The target was TreE, from Bacteroidota: MKLITLISKITDSVGLDQFYVEQKLDVESEALIIYMKESLDLDSEVYVFPIEETEDDLVFEKDGVKYVQFFPIEYVLDLIESDLDLKTGAYTDKEIAERLLEYRLNDA

The starting design was a 73-residue minibinder: MSRREARVARILEAAAFLERAGYYELVRAFLEAHDRYEYYYEAGQGPPLSFEELREYRFLAYLFAKTARELLQ

Predicted complex (target, then binder):
């Protein structure tokens, strides 16, 4: 799936629980981390891996595929919830995805 | 209770346990990072944490929880 689709699924409280079930994610994990296949790009396929599997690697390789770390799901939810511009409903899921990607890429 | 509140409560319980077990430096490092994260989130003040700062906090939280879990087994 793409980042925009992931954001749509996790920002709905009912959708978040369903997303965990659909993706067979371990809710007991200390962090469920969003990784982007190959590069940090809106068009990259996104996958979720537990921190126990990736050990928080910036670049995680599995079965010959390279994954680049984006953010944990929980941090995405915290950022959306805490930023008044994002929470007020002024932004689409695409605009939210673009701001999160910019934030990730512009790490000072 | 919110997801965030549940996470904070679990963290504080683990901190008390690890302090009693003598892991003072790990607990201090983690709680300092946690305070910076909570200050940003709750107060809405100052610039957002950088990706590197968020990653450091997350890795400390992971080590913290892992250590507490291993000692309880």
């Amino acid at each position: 799936m793409k980042l925009i689709t992931l954001i749509s699924k996790i920002t709905d409280s009912v959708g978040l629980d369903q997303f965990y079930v659909e993706q067979k994610l371990d809710v007991e994990s200390e962090a469920l981390i969003i990784y982007m296949k190959e590069s940090l790009d809106l068009d990259s396929e996104v996958y979720v891996f537990p921190i126990e599997e990736t050990e928080d690697d910036l670049v995680f390789e599995k079965d010959g595929v390279k994954y680049v770390q984006f953010f944990p799901i929980e941090y995405v939810l915290d950022l959306i919830e805490s930023d008044l511009d994002l929470k007020t409903g002024a932004y689409t899921d695409k605009e939210i995805a673009e701001r999160l990607l910019e934030y990730r890429l512009n790490d000072a | 209770m919110s997801r965030r509140e549940a996470r904070v409560a679990r963290i504080l319980e683990a901190a008390a346990f690890l302090e009693r077990a003598g892991y003072y430096e790990l607990v201090r490092a983690f709680l300092e990072a946690h305070d910076r994260y909570e200050y940003y989130y709750e107060a809405g003040q100052g610039p957002p944490l950088s990706f590197e700062e968020l990653r450091e906090y997350r890795f400390l939280a992971y080590l913290f929880a892992k250590t507490a879990r291993e000692l309880l087994q």

Everything said here about structures and binding came from computational prediction, and none of it was measured.

## Mutant 1: R58->F

We began in the binder's third helix, where R58 lay against the target's A31, I51, P72 and Y75, formed a salt bridge with D56 and hydrogen-bonded to Q69. With R58->F, interaction with the target was predicted to be favoured, and this mutant became the current lead.

The phenylalanine gave up the polar bonds and settled against the target's P72, E74 and Y75. A patch built around a proline and a tyrosine probably suited a nonpolar side chain better than a charged one.

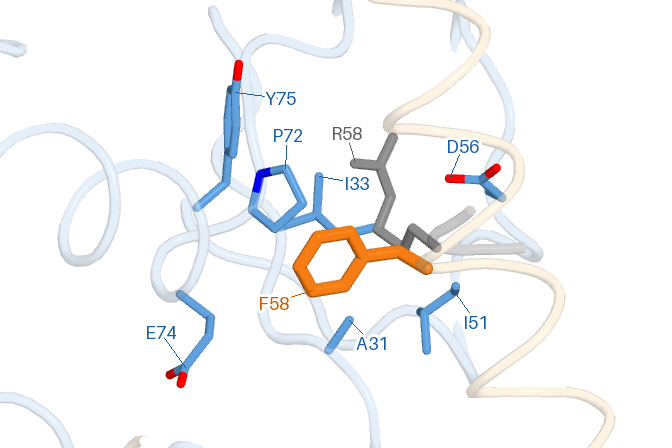
R58->F beside the target's D56, P72, E74 and Y75, with the old side chain in gray, the new one in orange and target residues in blue. These views use one predicted model apiece and draw its polar contacts as dashes; a bond that most other predictions lack is treated as absent in the text.

## Mutant 2: G46->L + P47->H

In the loop before the binder's third helix, G46 only grazed the target's D83 and Y103, while P47 rested on Y103. When the binder carried G46->L + P47->H, its predicted affinity rose, and both substitutions were kept.

The leucine reached the target's Y75, D78 and L79, and the histidine hydrogen-bonded to D83 while staying against Y103. Either the added packing or the polar bond could have helped, since neither substitution was tried alone.

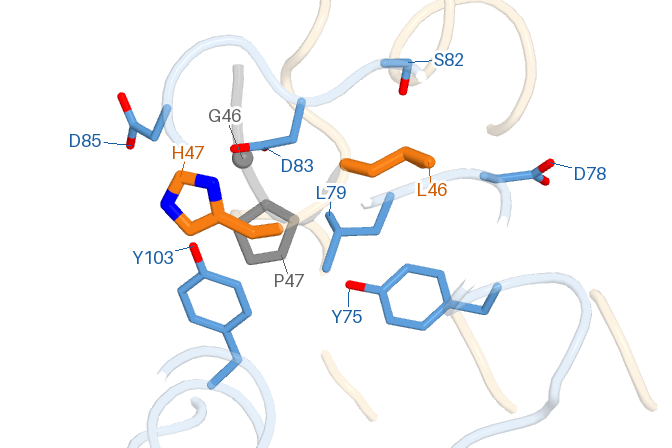
G46->L + P47->H with the target's Y75, D78, L79, D83 and Y103.

## Mutant 3: G44->I

In the same binder loop, G44 shared a backbone-to-backbone hydrogen bond with the target's L84. Against the target, G44->I was predicted to perform far worse than the current lead.

The isoleucine lost that bond and merely brushed the target's S82, and the binder's L46 came away from its patch. Glycine can adopt backbone angles that a branched residue cannot, so the loop's fit likely depended on it.

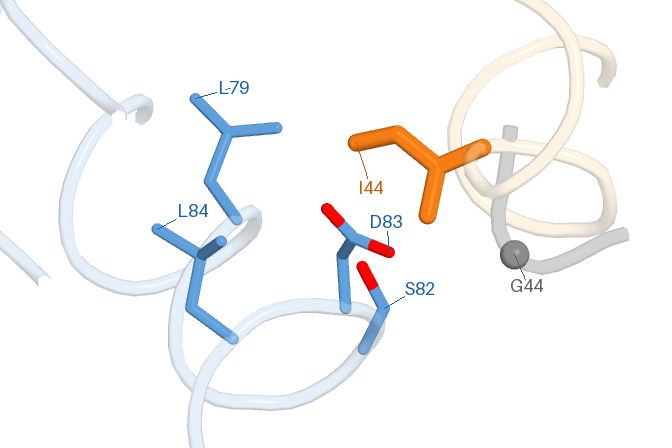
G44->I near the target's S82, D83 and L84.

## Mutant 4: E52->H + F58->V

Back in the third helix, the binder's E52 scarcely reached the target's D107, and F58 sat against the target's P72, E74 and Y75. For E52->H + F58->V, the affinity prediction came back flat, and the current lead stayed.

The histidine made a backbone hydrogen bond with the target's D107, while the valine only skimmed its target neighbours. Removing an acid near D107 may have offset the lost packing, though both substitutions could also have been nearly neutral.

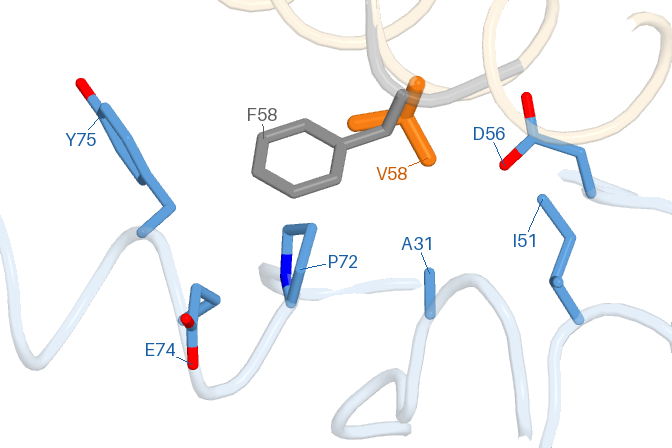
F58->V among the target's A31, I51, D56, P72 and Y75.

## Mutant 5: R7->N + A65->Y

The binder's R7, in the first helix, leaned on the target's E74, and its A65, in the third, touched the target's E30. Under R7->N + A65->Y, the modelled interaction was essentially unaffected, and neither substitution was kept.

The asparagine had no lasting contact, and the tyrosine met the same glutamate as the alanine had. Apparently this arginine contact was dispensable, unless the larger ring made up for it.

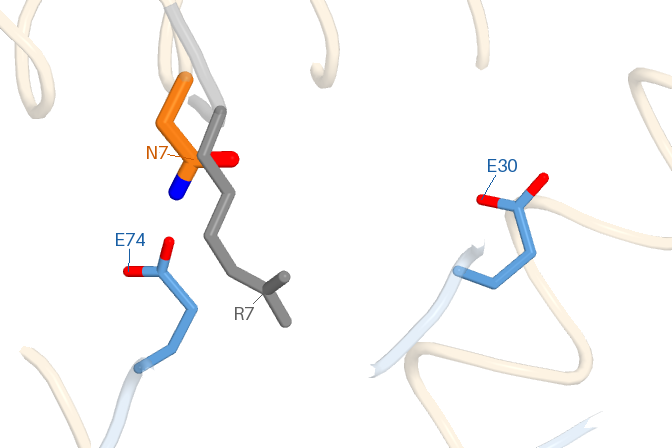
R7->N with the target's E30 and E74.

## Mutant 6: Y37->M

From the binder's second helix, Y37 pressed against the target's Y75 and D78 and hydrogen-bonded to that aspartate. With the binder carrying Y37->M, its computed affinity fell below that of the current lead.

The methionine found no stable partner, and the binder's R4 also lost its salt bridge to the target's D78. The site seemed to reward a rigid ring tipped with a hydrogen-bond donor, and methionine offered neither feature.

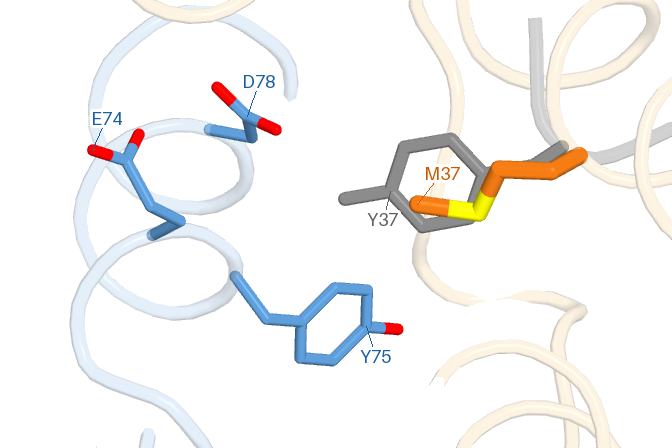
Y37->M beside the target's E74, Y75 and D78.

## Mutant 7: V8->R + Y41->F

The binder's V8, in the first helix, had no steady contact, whereas Y41, in the second, lay on the target's D78 and S82. In the predictions, V8->R + Y41->F performed on par with the current lead, so it was set aside.

The arginine stayed off the target too. The phenylalanine kept the tyrosine's contacts and added the target's Y75 and L79, which suggested that the hydroxyl at position 41 mattered little.

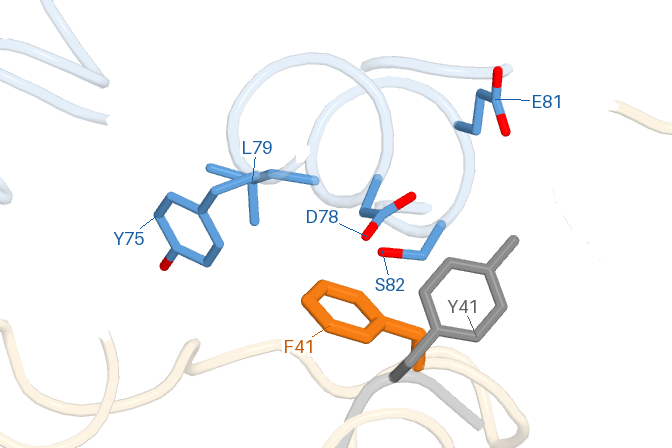
Y41->F with the target's Y75, D78, L79 and S82.

## Mutant 8: R4->V + F59->E

Here the binder's R4, in the first helix, formed a salt bridge with the target's D78, and F59, in the third, rested on the target's D56. The affinity prediction for R4->V + F59->E pointed down from the current lead.

The valine still touched the target's D78 but could not pair with its charge, and the glutamate put a negative charge beside the target's D56. Both looked poorly matched to an acidic surface, and their effects could not be separated.

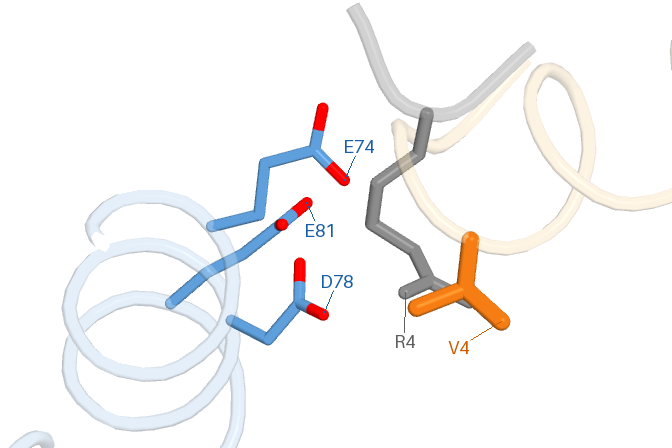
R4->V near the target's E74, D78 and E81.

## Mutant 9: E52->I

We then returned to the binder's E52, which made only glancing contact with the target's D107. With E52->I alone, interaction was predicted to be favoured, and the substitution joined the current lead.

The isoleucine just brushed the target's D107 and A108, so new packing explained little. More likely, it helped to take a negative charge away from that aspartate. The histidine in mutant 4 might have done the same, with its benefit masked by the accompanying valine.

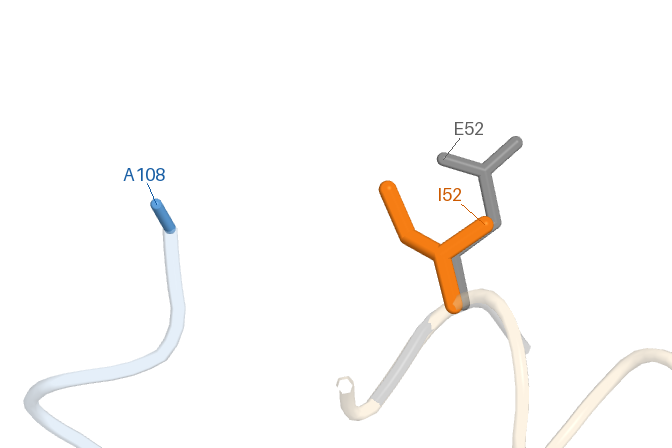
E52->I beside the target's A108.

## Mutant 10: F51->E + L54->R

In the binder's third helix, F51 nestled among the target's L58, Q69, F71, R104 and D107, and L54 lay against the target's F71 and Y75. Once the binder carried F51->E + L54->R, its expected affinity dropped relative to the current lead.

The glutamate retained only the target's D107, a like charge. The arginine still reached both aromatic rings and formed a salt bridge with that aspartate. Putting charges into this largely hydrophobic cluster probably cost more than the bridge returned.

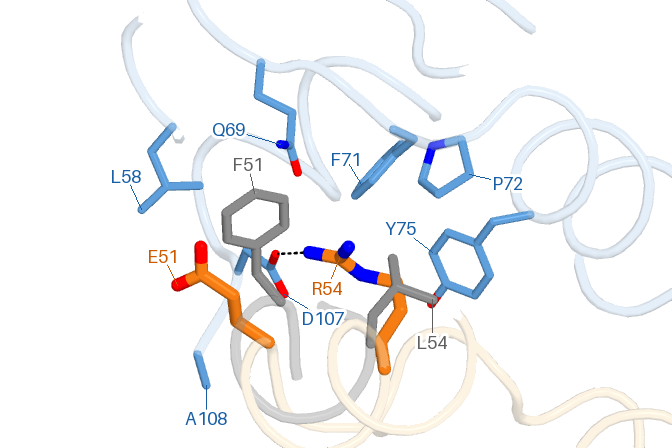
F51->E + L54->R among the target's L58, Q69, F71, Y75 and D107.

## Mutant 11: R7->H + G44->F

By this point the binder's R7 had salt bridges to the target's E74 and D78, and G44 still held its backbone bond to the target's L84. R7->H + G44->F was computed to perform far worse than the current lead.

The histidine made no steady contact, and the phenylalanine only grazed the target's S82 and D83, without the backbone bond. Given mutant 3, losing the glycine was the likelier cause, although the broken salt bridges may have contributed.

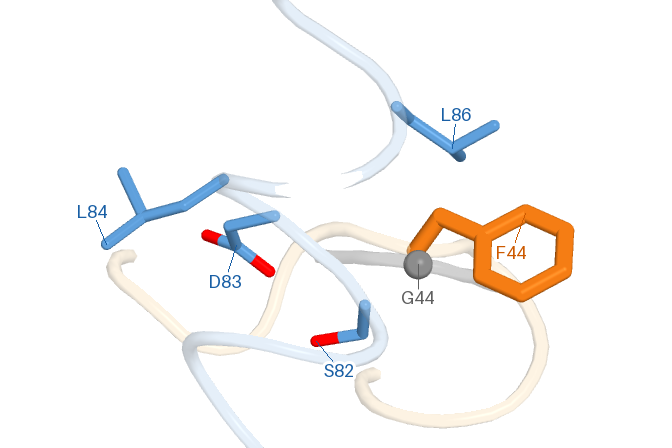
G44->F near the target's S82, D83, L84 and L86.

## Mutant 12: L54->V

The binder's L54, which spanned the target's F71 and Y75, was next changed on its own. For L54->V, predicted affinity came out lower than for the current lead.

The valine kept the target's Y75 but no longer reached F71. Being hydrophobic was apparently not enough here: the side chain also needed length, and valine's weaker preference for helices may have added to the cost.

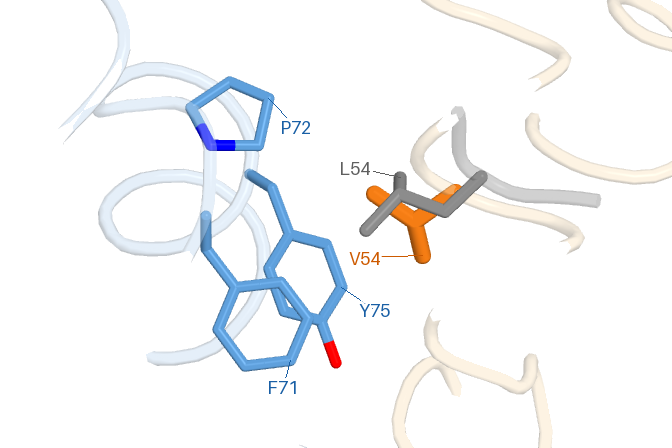
L54->V with the target's F71, P72 and Y75.

## Mutant 13: Y41->K

The ring of the binder's Y41 still lay across the target's D78 and S82. Under Y41->K, interaction was predicted to be strongly disfavoured compared with the current lead.

The lysine touched only the target's D78 and formed no salt bridge with it. Since phenylalanine had been tolerated in mutant 7, this position seemed to need a broad ring, and a positive charge was no substitute even beside an acid.

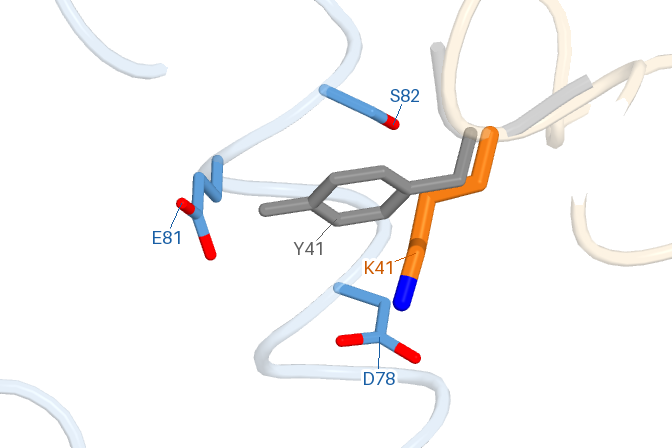
Y41->K beside the target's D78, E81 and S82.

## Mutant 14: P48->R + F64->V

Neither the binder's P48, in the loop, nor its F64, in the third helix, was in steady contact with the target. When the binder carried P48->R + F64->V, its predicted affinity rose sharply, and this became the current lead.

The new residues stayed off the target as well. Elsewhere, the binder's H47 gained a hydrogen bond to the target's D83, its F58 reached the target's A31, and its R3 left the target's E74, L77 and D78 for D17. An indirect change in the binder's shape or seating was possible, but the contacts did not explain so large a gain.

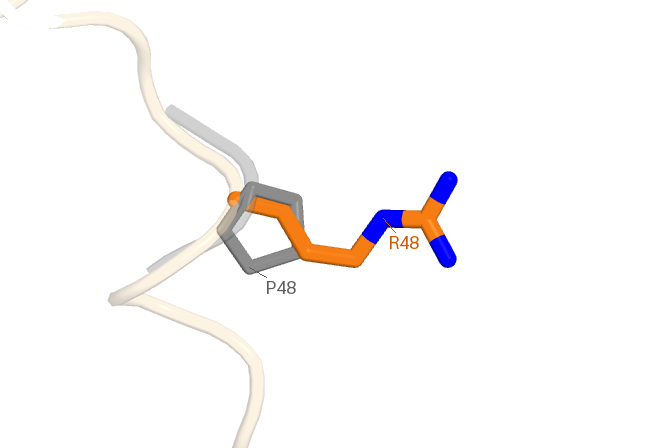
P48->R, with no target residue close enough to be drawn.

## Mutant 15: Y62->N

In the third helix, the binder's Y62 rested on the target's I51 and E52. Y62->N was predicted to perform about as well as the current lead and was not carried forward.

The asparagine touched the target's A31 and I51 and hydrogen-bonded to its E52. That polar bond may have compensated for the missing ring.

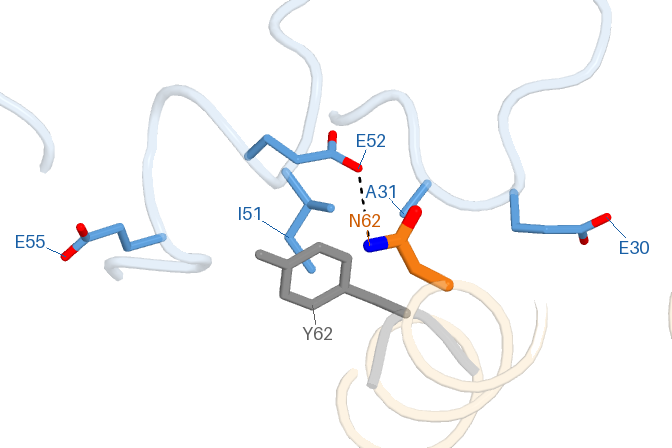
Y62->N with the target's A31, I51 and E52.

## Mutant 16: L54->P

We came back to the binder's L54, still lying against the target's F71 and Y75. With L54->P, the affinity prediction went down relative to the current lead.

Like valine, proline held on to the target's Y75 and lost F71. Short reach was again a plausible cause, and proline, lacking a backbone amide hydrogen, may also have strained the helix.

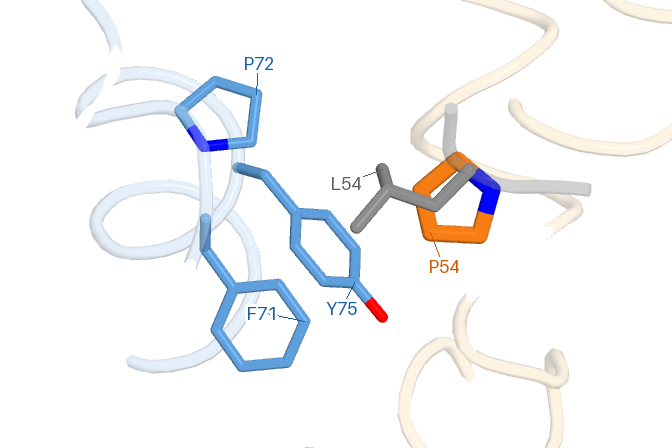
L54->P beside the target's F71, P72 and Y75.

## Mutant 17: R7->Y + Y37->L

Both of these binder residues engaged the target's D78, R7 through a salt bridge and Y37 through a hydrogen bond. They also touched the target's E74 and Y75, respectively. Under R7->Y + Y37->L, the modelled interaction was heavily disfavoured against the current lead.

The new tyrosine only skimmed the target's E30, and the leucine had no lasting contact. Releasing the aspartate at both positions may explain why the drop exceeded that of mutant 6, although the two were built on different leads.

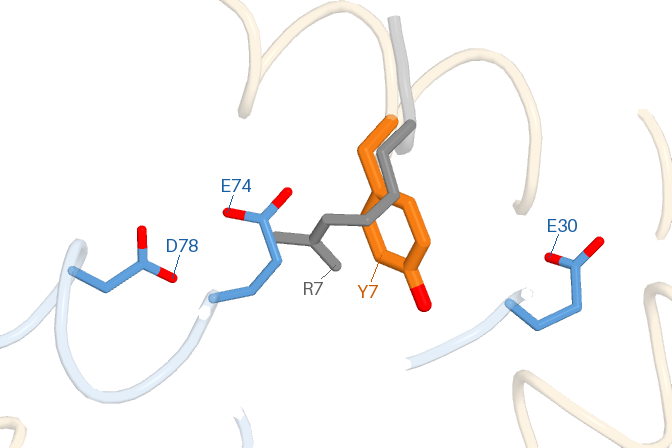
R7->Y near the target's E30, E74 and D78.

## Mutant 18: A43->V

At the end of the binder's second helix, A43 lightly touched the target's L84. With the binder carrying A43->V, its predicted affinity held steady, and the current lead was retained.

The valine made the same faint contact, so this position probably lay too near the rim for a little extra bulk to matter.

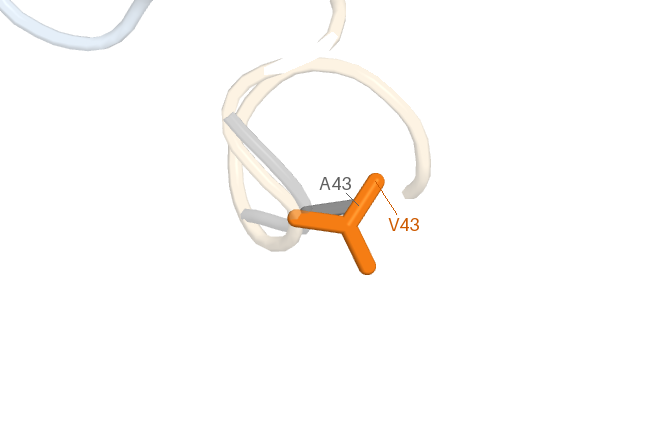
A43->V, with no target residue near enough to appear.

## What the predictions favoured

The best design overall was mutant 14, predicted to bind far better than the start. It carried G46->L + P47->H + P48->R + E52->I + R58->F + F64->V.

Its sequence was: MSRREARVARILEAAAFLERAGYYELVRAFLEAHDRYEYYYEAGQLHRLSFIELREYFFLAYLVAKTARELLQ

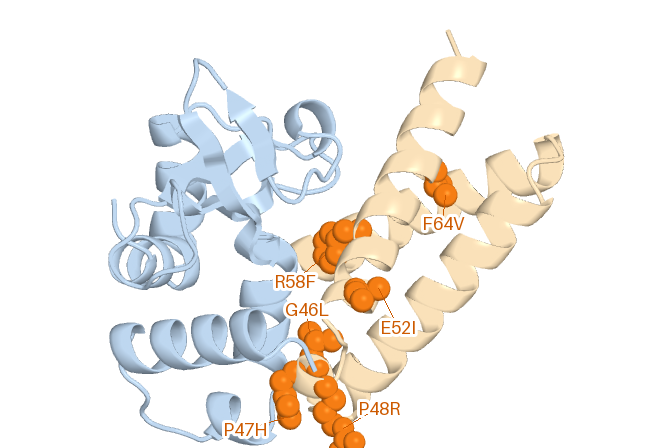
The whole final complex, with the target in pale blue, the binder in pale orange and side chains that differ from the start as orange spheres.

So what did TreE want from a binder? The predictions favoured hydrophobic cover over the target's F71, P72 and Y75, supplied by phenylalanines at binder positions 51 and 58 and a side chain with leucine's reach at 54. Along the target helix bearing D78, they favoured tyrosine at binder position 37 and an aromatic ring at 41. The binder's R4 and R7 added complementary charge there, though neither was tested alone. In the binder's loop, the preference was for glycine at 44, with leucine and histidine together at 46 and 47. The pair R48 and V64 helped for reasons that remained unclear, while positions 43, 62 and 65 tolerated the substitutions tried.

The things to avoid, by the same predictions, were acidic side chains facing the target's D107 and probably its D56, bulk in place of the binder's G44, shorter residues at 54, and the loss of a ring at 37 or 41. Even on this acidic target, positive charge was a poor trade for a well-seated aromatic side chain.